Mutating an antibody Fv against a DUF2187 protein

The target was a DUF2187 domain-containing protein from Oenococcus. Its binding site combined the N-terminal loop with a patch of strands and neighbouring loops, mixing hydrophobic and charged side chains.

Target sequence: MPLKPNELAEQNSRFRVGDVLLAEPYGGLQHPITGQVERIYEHSLLIEITDNQKDDQITVTEMNHRAVVPMDSVEIIKRGPKPKKTETDDDA

Starting Fv: VH: QVQLQESGPGLVKPSETLSLTCTVSGGSISNYDWSWVRQPPGKGLEWIGYIDDEERTNYNPSLKSRLTISVDMSKSQFSLTLSSATAADTAVYYCARLDFYKMALGLAYWGQGTLVTVSS VL: DIVMTQSPLSLPVTPGEPASISCRSSQSVVSSKNFIYLAWYLQKPGQSPQLLIYLASLQVSGVPDRFSGSGSGTDFTLKISRVEAEDVGVYYCMQYLQLPLTFGQGTRLEIK

Folding the sequences together gives this model.
């Protein structure tokens, strides 16, 4: 995950709903995909597939644009929104 | 589809400030990172810097001391200033959208480029 | 800074024949999760650069299948299986693993 120091540090943090990630090919997929985290399980993530290579289009349609991917096969490229709490905002 | 267009003076005198604006249309300026790249005539590409959706900037260290990138969300524009211009700053300047968070494309959408000449 | 070095710098090709362009990085452009942050661009005469390949091997939508990228670590290759006249221009590799973003010096592809 290039280019933003805080995003590099966050590669080692827990996943959030809304995280956008790259995932290695899984199941019948031939190429890496891009997806957004919908649910977090113990060792895996449910993602909505938001980008895929042409060769995988039939497979992605058959998967209903959803995949369950192992946590160790993904790279976060954008963090989802922070959970709301009573603390200060982080907007600059 | 998103379109980017550079604008600004094509001629800048040495020691003065080079100033350019990129106007973004056909898409949102928020939630994206916005970059400048330059290309001296007949030479290769040099990344200048970007501004992100939190208005944080990251600059090429080679230019950092003279460089400011800013964004005006209300006008869907982002801008470049490079102070103390020299002949070495003569280049075609491109604005480009930096895509990390949808598909990790890098610099996927580019403007047409504008030549800026630094000359007496 | 990660230095990107391309070879050859000039590549004359007969139409219909394959072409191969090499890019070497001064350090790895592979993330700890094995994603390869390397892109290839074509700048046709008088035009802005256009993205062809990202993440070393993935094609951008609309890019002809004759373009393919491969490699890992520090050594990368762009291949054109059959060069067409419209492929003329300067090809650049770029790493986007870390800042500053850095480009190779370019490979000029020309028709013999």
């Amino acid at each position: 995950m290039p280019l933003k120091p805080n995003e590099l540090a966050e590669q080692n943090s827990r996943f959030r709903v809304g995280d956008v990630l790259l995932a290695e090919p899984y199941g019948g997929l031939q190429h890496p995909i891009t997806g957004q985290v919908e649910r977090i399980y113990e060792h895996s993530l449910l993602i909505e597939i938001t980008d895929n290579q042409k060769d995988d289009q039939i497979t992605v349609t058959e998967m209903n644009h959803r995949a369950v991917v192992p946590m160790d096969s993904v790279e976060i490229i954008k963090r989802g929104p922070k959970p709301k709490k009573t603390e200060t905002d982080d907007d600059a | 589809q998103v379109q980017l267009q550079e604008s600004g003076p094509g001629l800048v005198k040495p020691s003065e400030t080079l100033s350019l604006t990129c106007t973004v249309s056909g898409g949102s300026i928020s939630n994206y990172d916005w970059s400048w790249v330059r290309q001296p005539p007949g030479k290769g590409l040099e990344w200048i810097g970007y501004i992100d959706d939190e208005e944080r900037t990251n600059y090429n260290p080679s230019l950092k001391s003279r460089l400011t990138i800013s964004v005006d969300m209300s006008k869907s524009q982002f801008s470049l200033t490079l102070s103390s211009a020299t002949a070495a700053d003569t280049a075609v300047y491109y604005c480009a959208r930096l895509d990390f968070y949808k598909m990790a494309l890098g610099l996927a959408y580019w403007g047409q480029g504008t030549l800026v000449t630094v000359s007496s | 800074d990660i230095v990107m070095t391309q070879s050859p710098l000039s590549l004359p090709v007969t139409p219909g024949e394959p072409a191969s362009i090499s890019c070497r990085s001064s350090q790895s452009v592979v993330s700890s999760k094995n994603f390869i942050y390397l892109a290839w661009y074509l700048q046709k005469p008088g035009q802005s650069p256009q993205l062809l390949i990202y993440l070393a091997s993935l094609q951008v939508s609309g890019v002809p299948d004759r373009f393919s990228g491969s490699g890992s670590g520090t050594d990368f290759t762009l291949k054109i299986s059959r060069v067409e006249a419209e492929d003329v221009g300067v090809y650049y590799c770029m790493q986007y693993l870390q800042l500053p973003l850095t480009f190779g010096q370019g490979t000029r592809l020309e028709i013999k």

All structures and binding effects here were model predictions, and experiments might show something different. Numbering is sequential along each chain, and the incumbent is the best design so far, initially the starting Fv.

The first mutant, heavy-chain Tyr50Asp, replaced a CDR-H2 tyrosine that hydrogen-bonded to the backbone of target Leu3. It was predicted to bind about as well as the incumbent, which stayed. The aspartate made no lasting contact, suggesting that the hydrogen bond had contributed little.

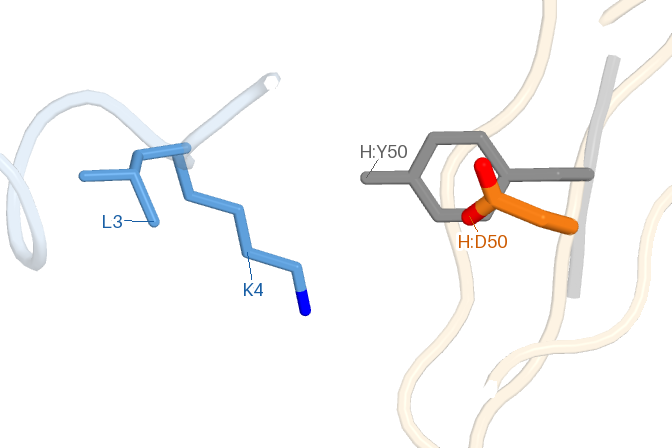
Heavy-chain Tyr50Asp, with the old side chain gray, the new one orange, and target Leu3 and Lys4 blue. Dashes in these pictures mark polar contacts in a single prediction; a bond that most other predictions lack is treated as absent in the text.

Light-chain Phe35Ile changed a CDR-L1 ring that lay against target Leu22, Ala23, Glu24, Val74 and Glu75. As a result, much of the predicted affinity was lost. The complex could not be modelled with confidence; presumably a branched side chain could not cover the same surface as the flat ring.

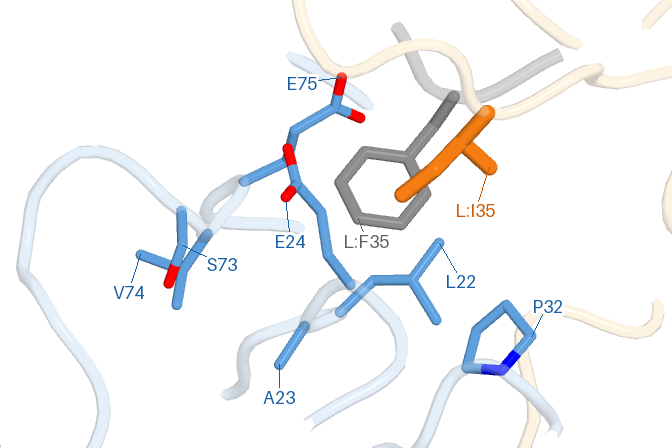
Light-chain Phe35Ile with target Leu22, Ala23, Glu24, Val74 and Glu75.

Light-chain Phe35Pro put proline in place of that same ring. This mutant was dropped, with far worse computed binding. Again no reliable arrangement emerged. Proline probably gave up the broad contact and may also have constrained the loop.

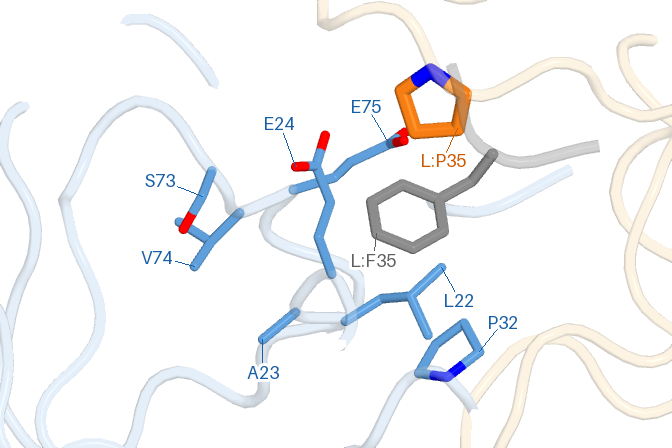
Light-chain Phe35Pro with target Leu22, Ala23, Glu24, Val74 and Glu75.

Heavy-chain Met103Arg altered a CDR-H3 methionine resting against target Asp51. Versus the incumbent, it was predicted to be much the stronger binder, and it became the new incumbent. Arginine kept the packing and added a salt bridge to Asp51, so the gain likely came from giving that carboxylate a charged partner on a similarly long, flexible stem.

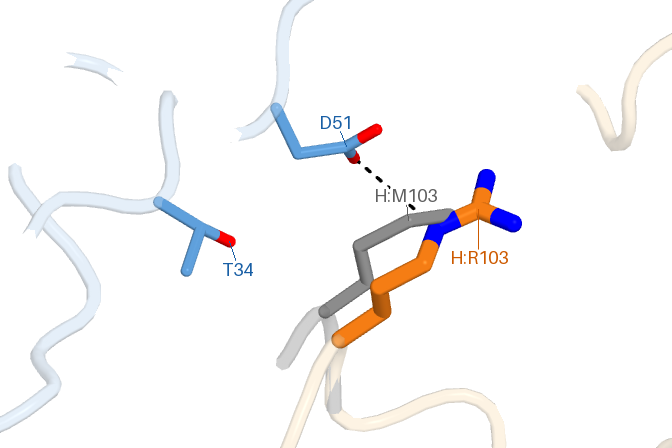
Heavy-chain Met103Arg with target Thr34 and Asp51.

Light-chain Tyr37Ile removed a CDR-L1 tyrosine that touched target Met1, Pro2 and Glu75 and hydrogen-bonded to the glutamate. Predicted affinity fell sharply as a result. No dependable binding geometry was found, plausibly because isoleucine had neither the ring nor the hydrogen-bond donor.

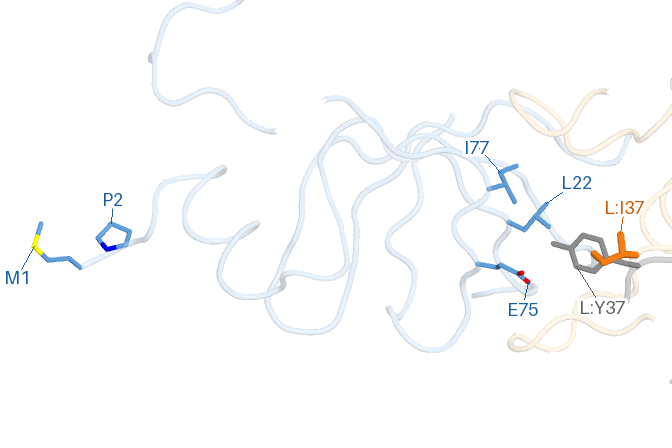
Light-chain Tyr37Ile with target Met1, Pro2 and Glu75.

Light-chain Tyr37His offered those three target residues a smaller polar ring. It was dropped as a weaker predicted binder. Histidine kept the hydrogen bond to Glu75 but lost the packing. Elsewhere, target Lys78 exchanged heavy-chain Tyr101 for heavy-chain Asp53 and Phe100, light-chain Leu58 reached target Pro32, and light-chain Phe35 left target Val74. The hydrogen bond alone apparently could not replace the tyrosine.

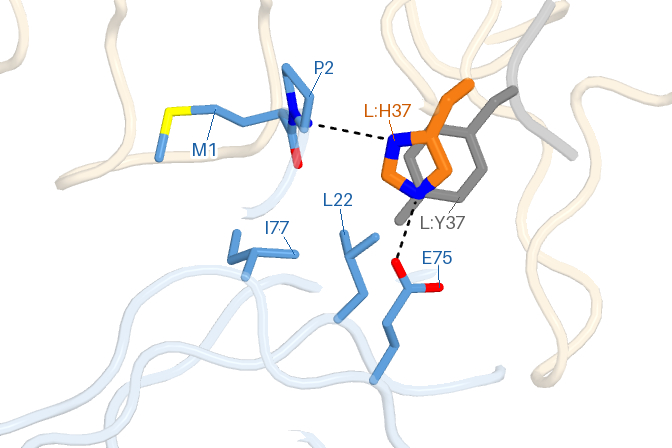
Light-chain Tyr37His with target Met1, Pro2 and Glu75.

Light-chain Tyr37Arg placed a positive charge where the tyrosine had met target Glu75. It was predicted to be far weaker than the incumbent. Arginine formed a salt bridge with Glu75, but the packing against Met1 and Pro2 disappeared and the Fv shifted, with light-chain Tyr54 and Leu58 picking up target Gln53 and Pro32, respectively. Shape seemed to matter more here than charge pairing.

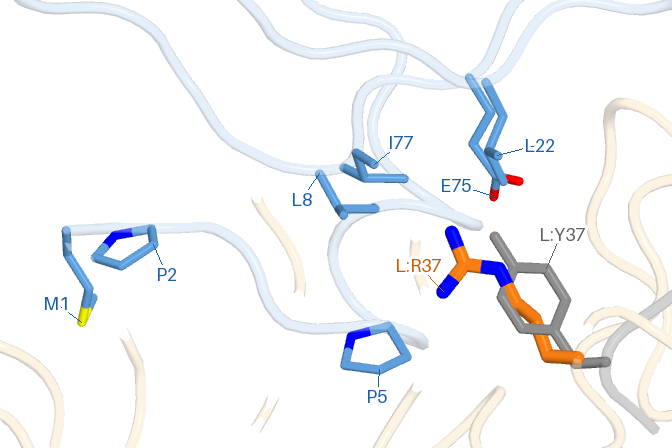
Light-chain Tyr37Arg with target Met1, Pro2 and Glu75.

Heavy-chain Arg56Asn neutralised a CDR-H2 arginine lying near the like charge of target Lys4. Computed affinity was essentially neither gained nor lost, and the incumbent stayed. Asparagine found no steady partner, although light-chain Leu58 gained contact with target Pro32. Any repulsion had probably been mild.

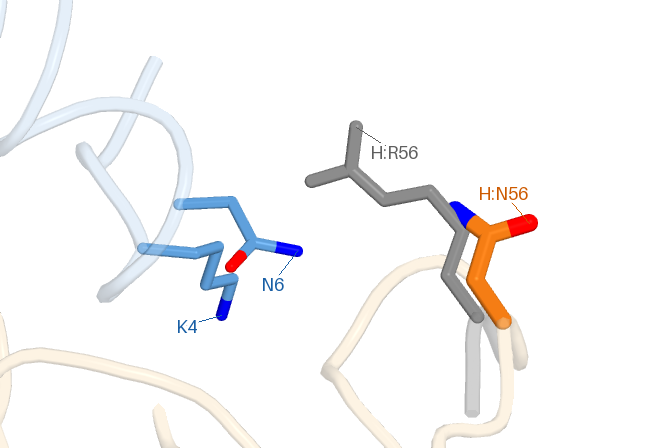
Heavy-chain Arg56Asn with target Lys4 and Asn6.

Heavy-chain Tyr101Pro replaced a CDR-H3 tyrosine that hydrogen-bonded to target Lys4 and leaned on both Lys4 and Lys78. The mutant was set aside, as it was expected to bind worse. Proline retained only the Lys78 contact. The light chain gained contacts with target Met1 and Leu22 while its Lys33 left target Val74. Proline's restricted backbone may have suited this loop poorly.

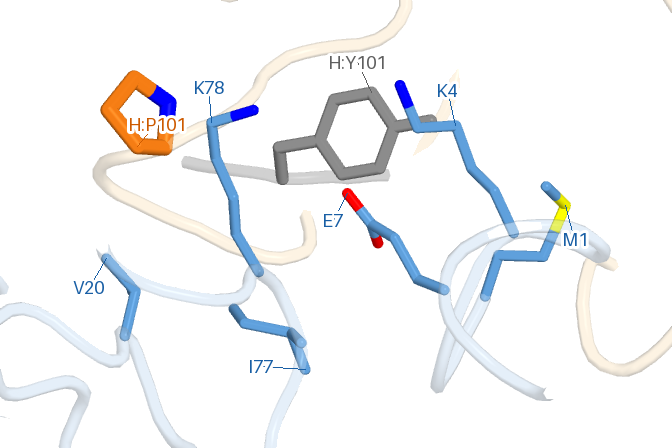
Heavy-chain Tyr101Pro with target Lys4 and Lys78.

Heavy-chain Arg56Glu reversed the charge beside target Lys4. It was predicted to be about as good as the incumbent and was not adopted. Glutamate formed no persistent contact, which suggested that charge at this position mattered little.

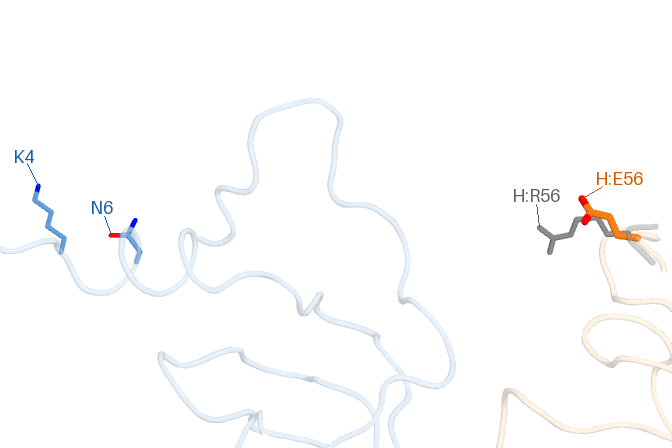
Heavy-chain Arg56Glu with target Lys4 and Asn6.

Heavy-chain Tyr101Gly removed the side chain that touched target Lys4 and Lys78. As a result, predicted affinity was gained, and this mutant, still carrying heavy-chain Arg103, became the incumbent. Glycine only grazed target Val20, Ile77 and Lys78, while neighbouring heavy-chain Phe100 now settled against Lys4. Since proline had also removed the ring, the benefit may have come from backbone freedom that let the loop adjust.

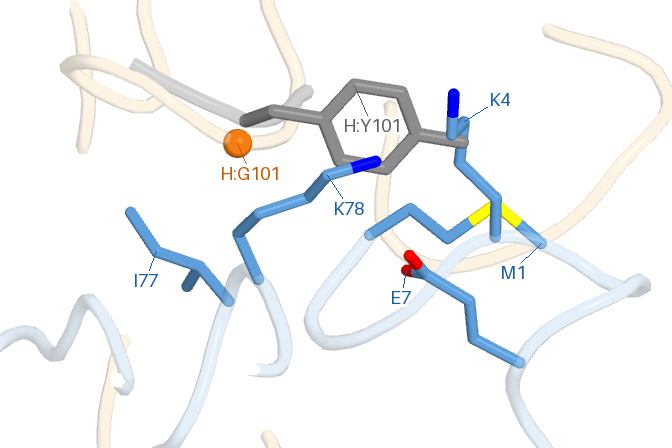
Heavy-chain Tyr101Gly with target Lys4, Ile77 and Lys78.

Light-chain Leu55Phe enlarged a CDR-L2 leucine that sat against target Leu22. It was discarded, with much poorer predicted binding. The Fv could no longer be placed confidently, perhaps because this leucine-to-leucine contact left no room for a ring.

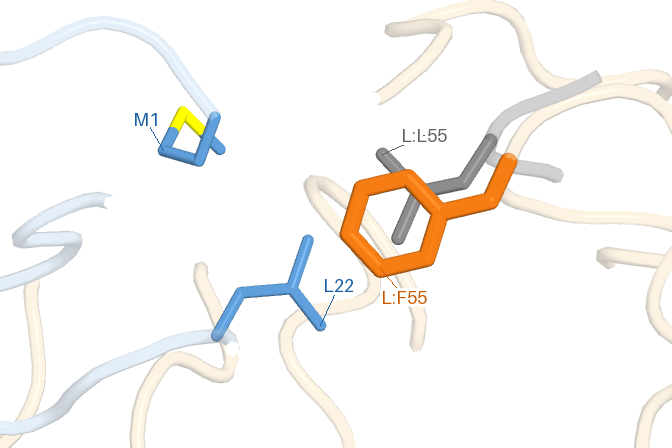
Light-chain Leu55Phe with target Met1 and Leu22.

Light-chain Tyr96Phe took the hydroxyl from a CDR-L3 residue whose backbone hydrogen-bonded to that of target Met1. Versus the incumbent, it was the weaker binder in the prediction. Phenylalanine held no steady contact, and heavy-chain Phe100 lost target Lys4. The contacts did not explain why removing a side-chain hydroxyl disturbed a backbone bond.

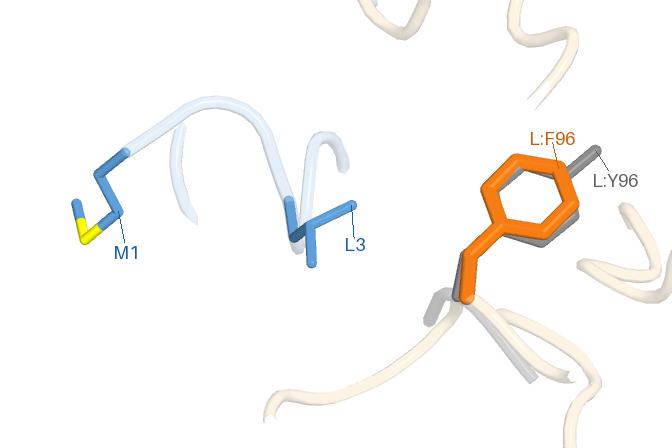
Light-chain Tyr96Phe with target Met1 and Leu3.

Light-chain Leu58Phe changed a CDR-L2 leucine nestled against target Pro32 and Gln53. A large loss of computed affinity followed. The ring touched the same residues, while light-chain Phe35 lost target Val74 and heavy-chain Asp52 gained a salt bridge to target Lys4. These changes hardly explained so large a loss, though the extra bulk may have unsettled the fit.

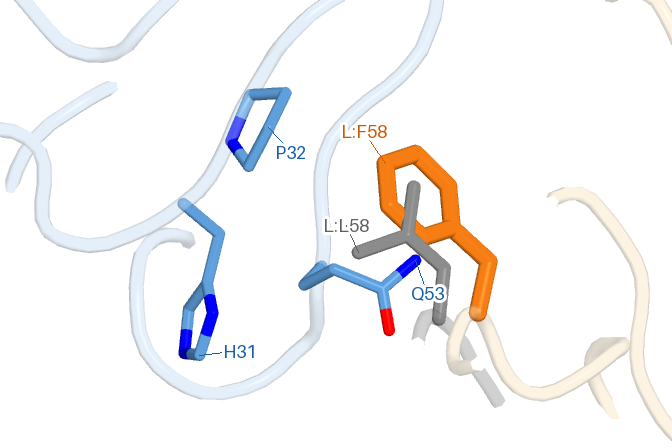
Light-chain Leu58Phe with target His31, Pro32 and Gln53.

Light-chain Leu58Asn presented a small amide to target Pro32 and Gln53 instead. It was dropped, being predicted to bind far worse. Asparagine touched and hydrogen-bonded to Gln53 but left Pro32, which light-chain Phe35 picked up. Light-chain Lys33 bonded to the backbone of target Val74, and target Lys4 traded heavy-chain Phe100 for Asp52. With the phenylalanine result, this suggested that both leucine's size and its nonpolar character mattered.

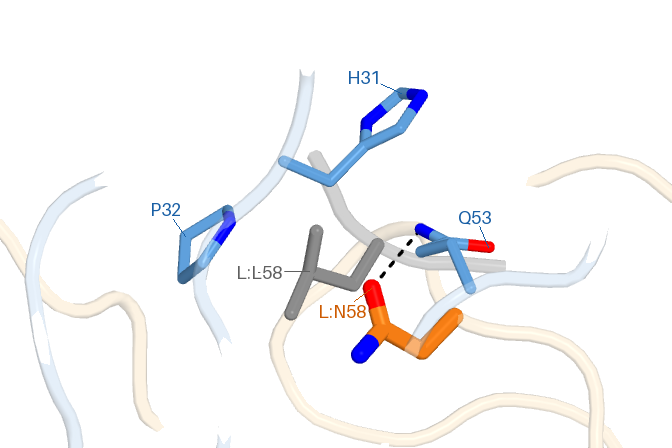
Light-chain Leu58Asn with target His31, Pro32 and Gln53.

The best design overall carried heavy-chain Met103Arg and Tyr101Gly, with the light chain unchanged. It was predicted to bind far better than the starting Fv, and its interface was modelled with confidence.

Final Fv: VH: QVQLQESGPGLVKPSETLSLTCTVSGGSISNYDWSWVRQPPGKGLEWIGYIDDEERTNYNPSLKSRLTISVDMSKSQFSLTLSSATAADTAVYYCARLDFGKRALGLAYWGQGTLVTVSS VL: DIVMTQSPLSLPVTPGEPASISCRSSQSVVSSKNFIYLAWYLQKPGQSPQLLIYLASLQVSGVPDRFSGSGSGTDFTLKISRVEAEDVGVYYCMQYLQLPLTFGQGTRLEIK

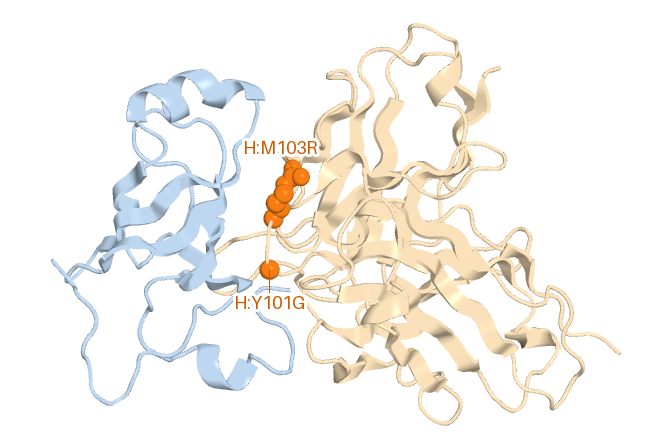
The whole final complex, with the target pale blue, the binder pale orange and the changed side chains as orange spheres.

Against this target, the predictions favored a closely fitting light chain: Phe35 spread over the patch from target Leu22 to Glu24 and Val74 to Glu75, and Tyr37 both covering target Met1 and Pro2 and hydrogen-bonding to Glu75. They preferred leucine at light-chain position 55, against target Leu22, and at 58, against target Pro32 and Gln53, along with tyrosine at light-chain 96 beside the target's N-terminus. In the heavy chain, they favored a long, positive side chain at 103 to pair with target Asp51 and a flexible glycine at 101, while the mutations tried at 50 and 56 made little difference. The changes they argued against were proline at heavy-chain 101, loss of the light-chain rings at 35 and 37, enlargement of either leucine, and trading close packing at light-chain 37 or 58 for a polar bond.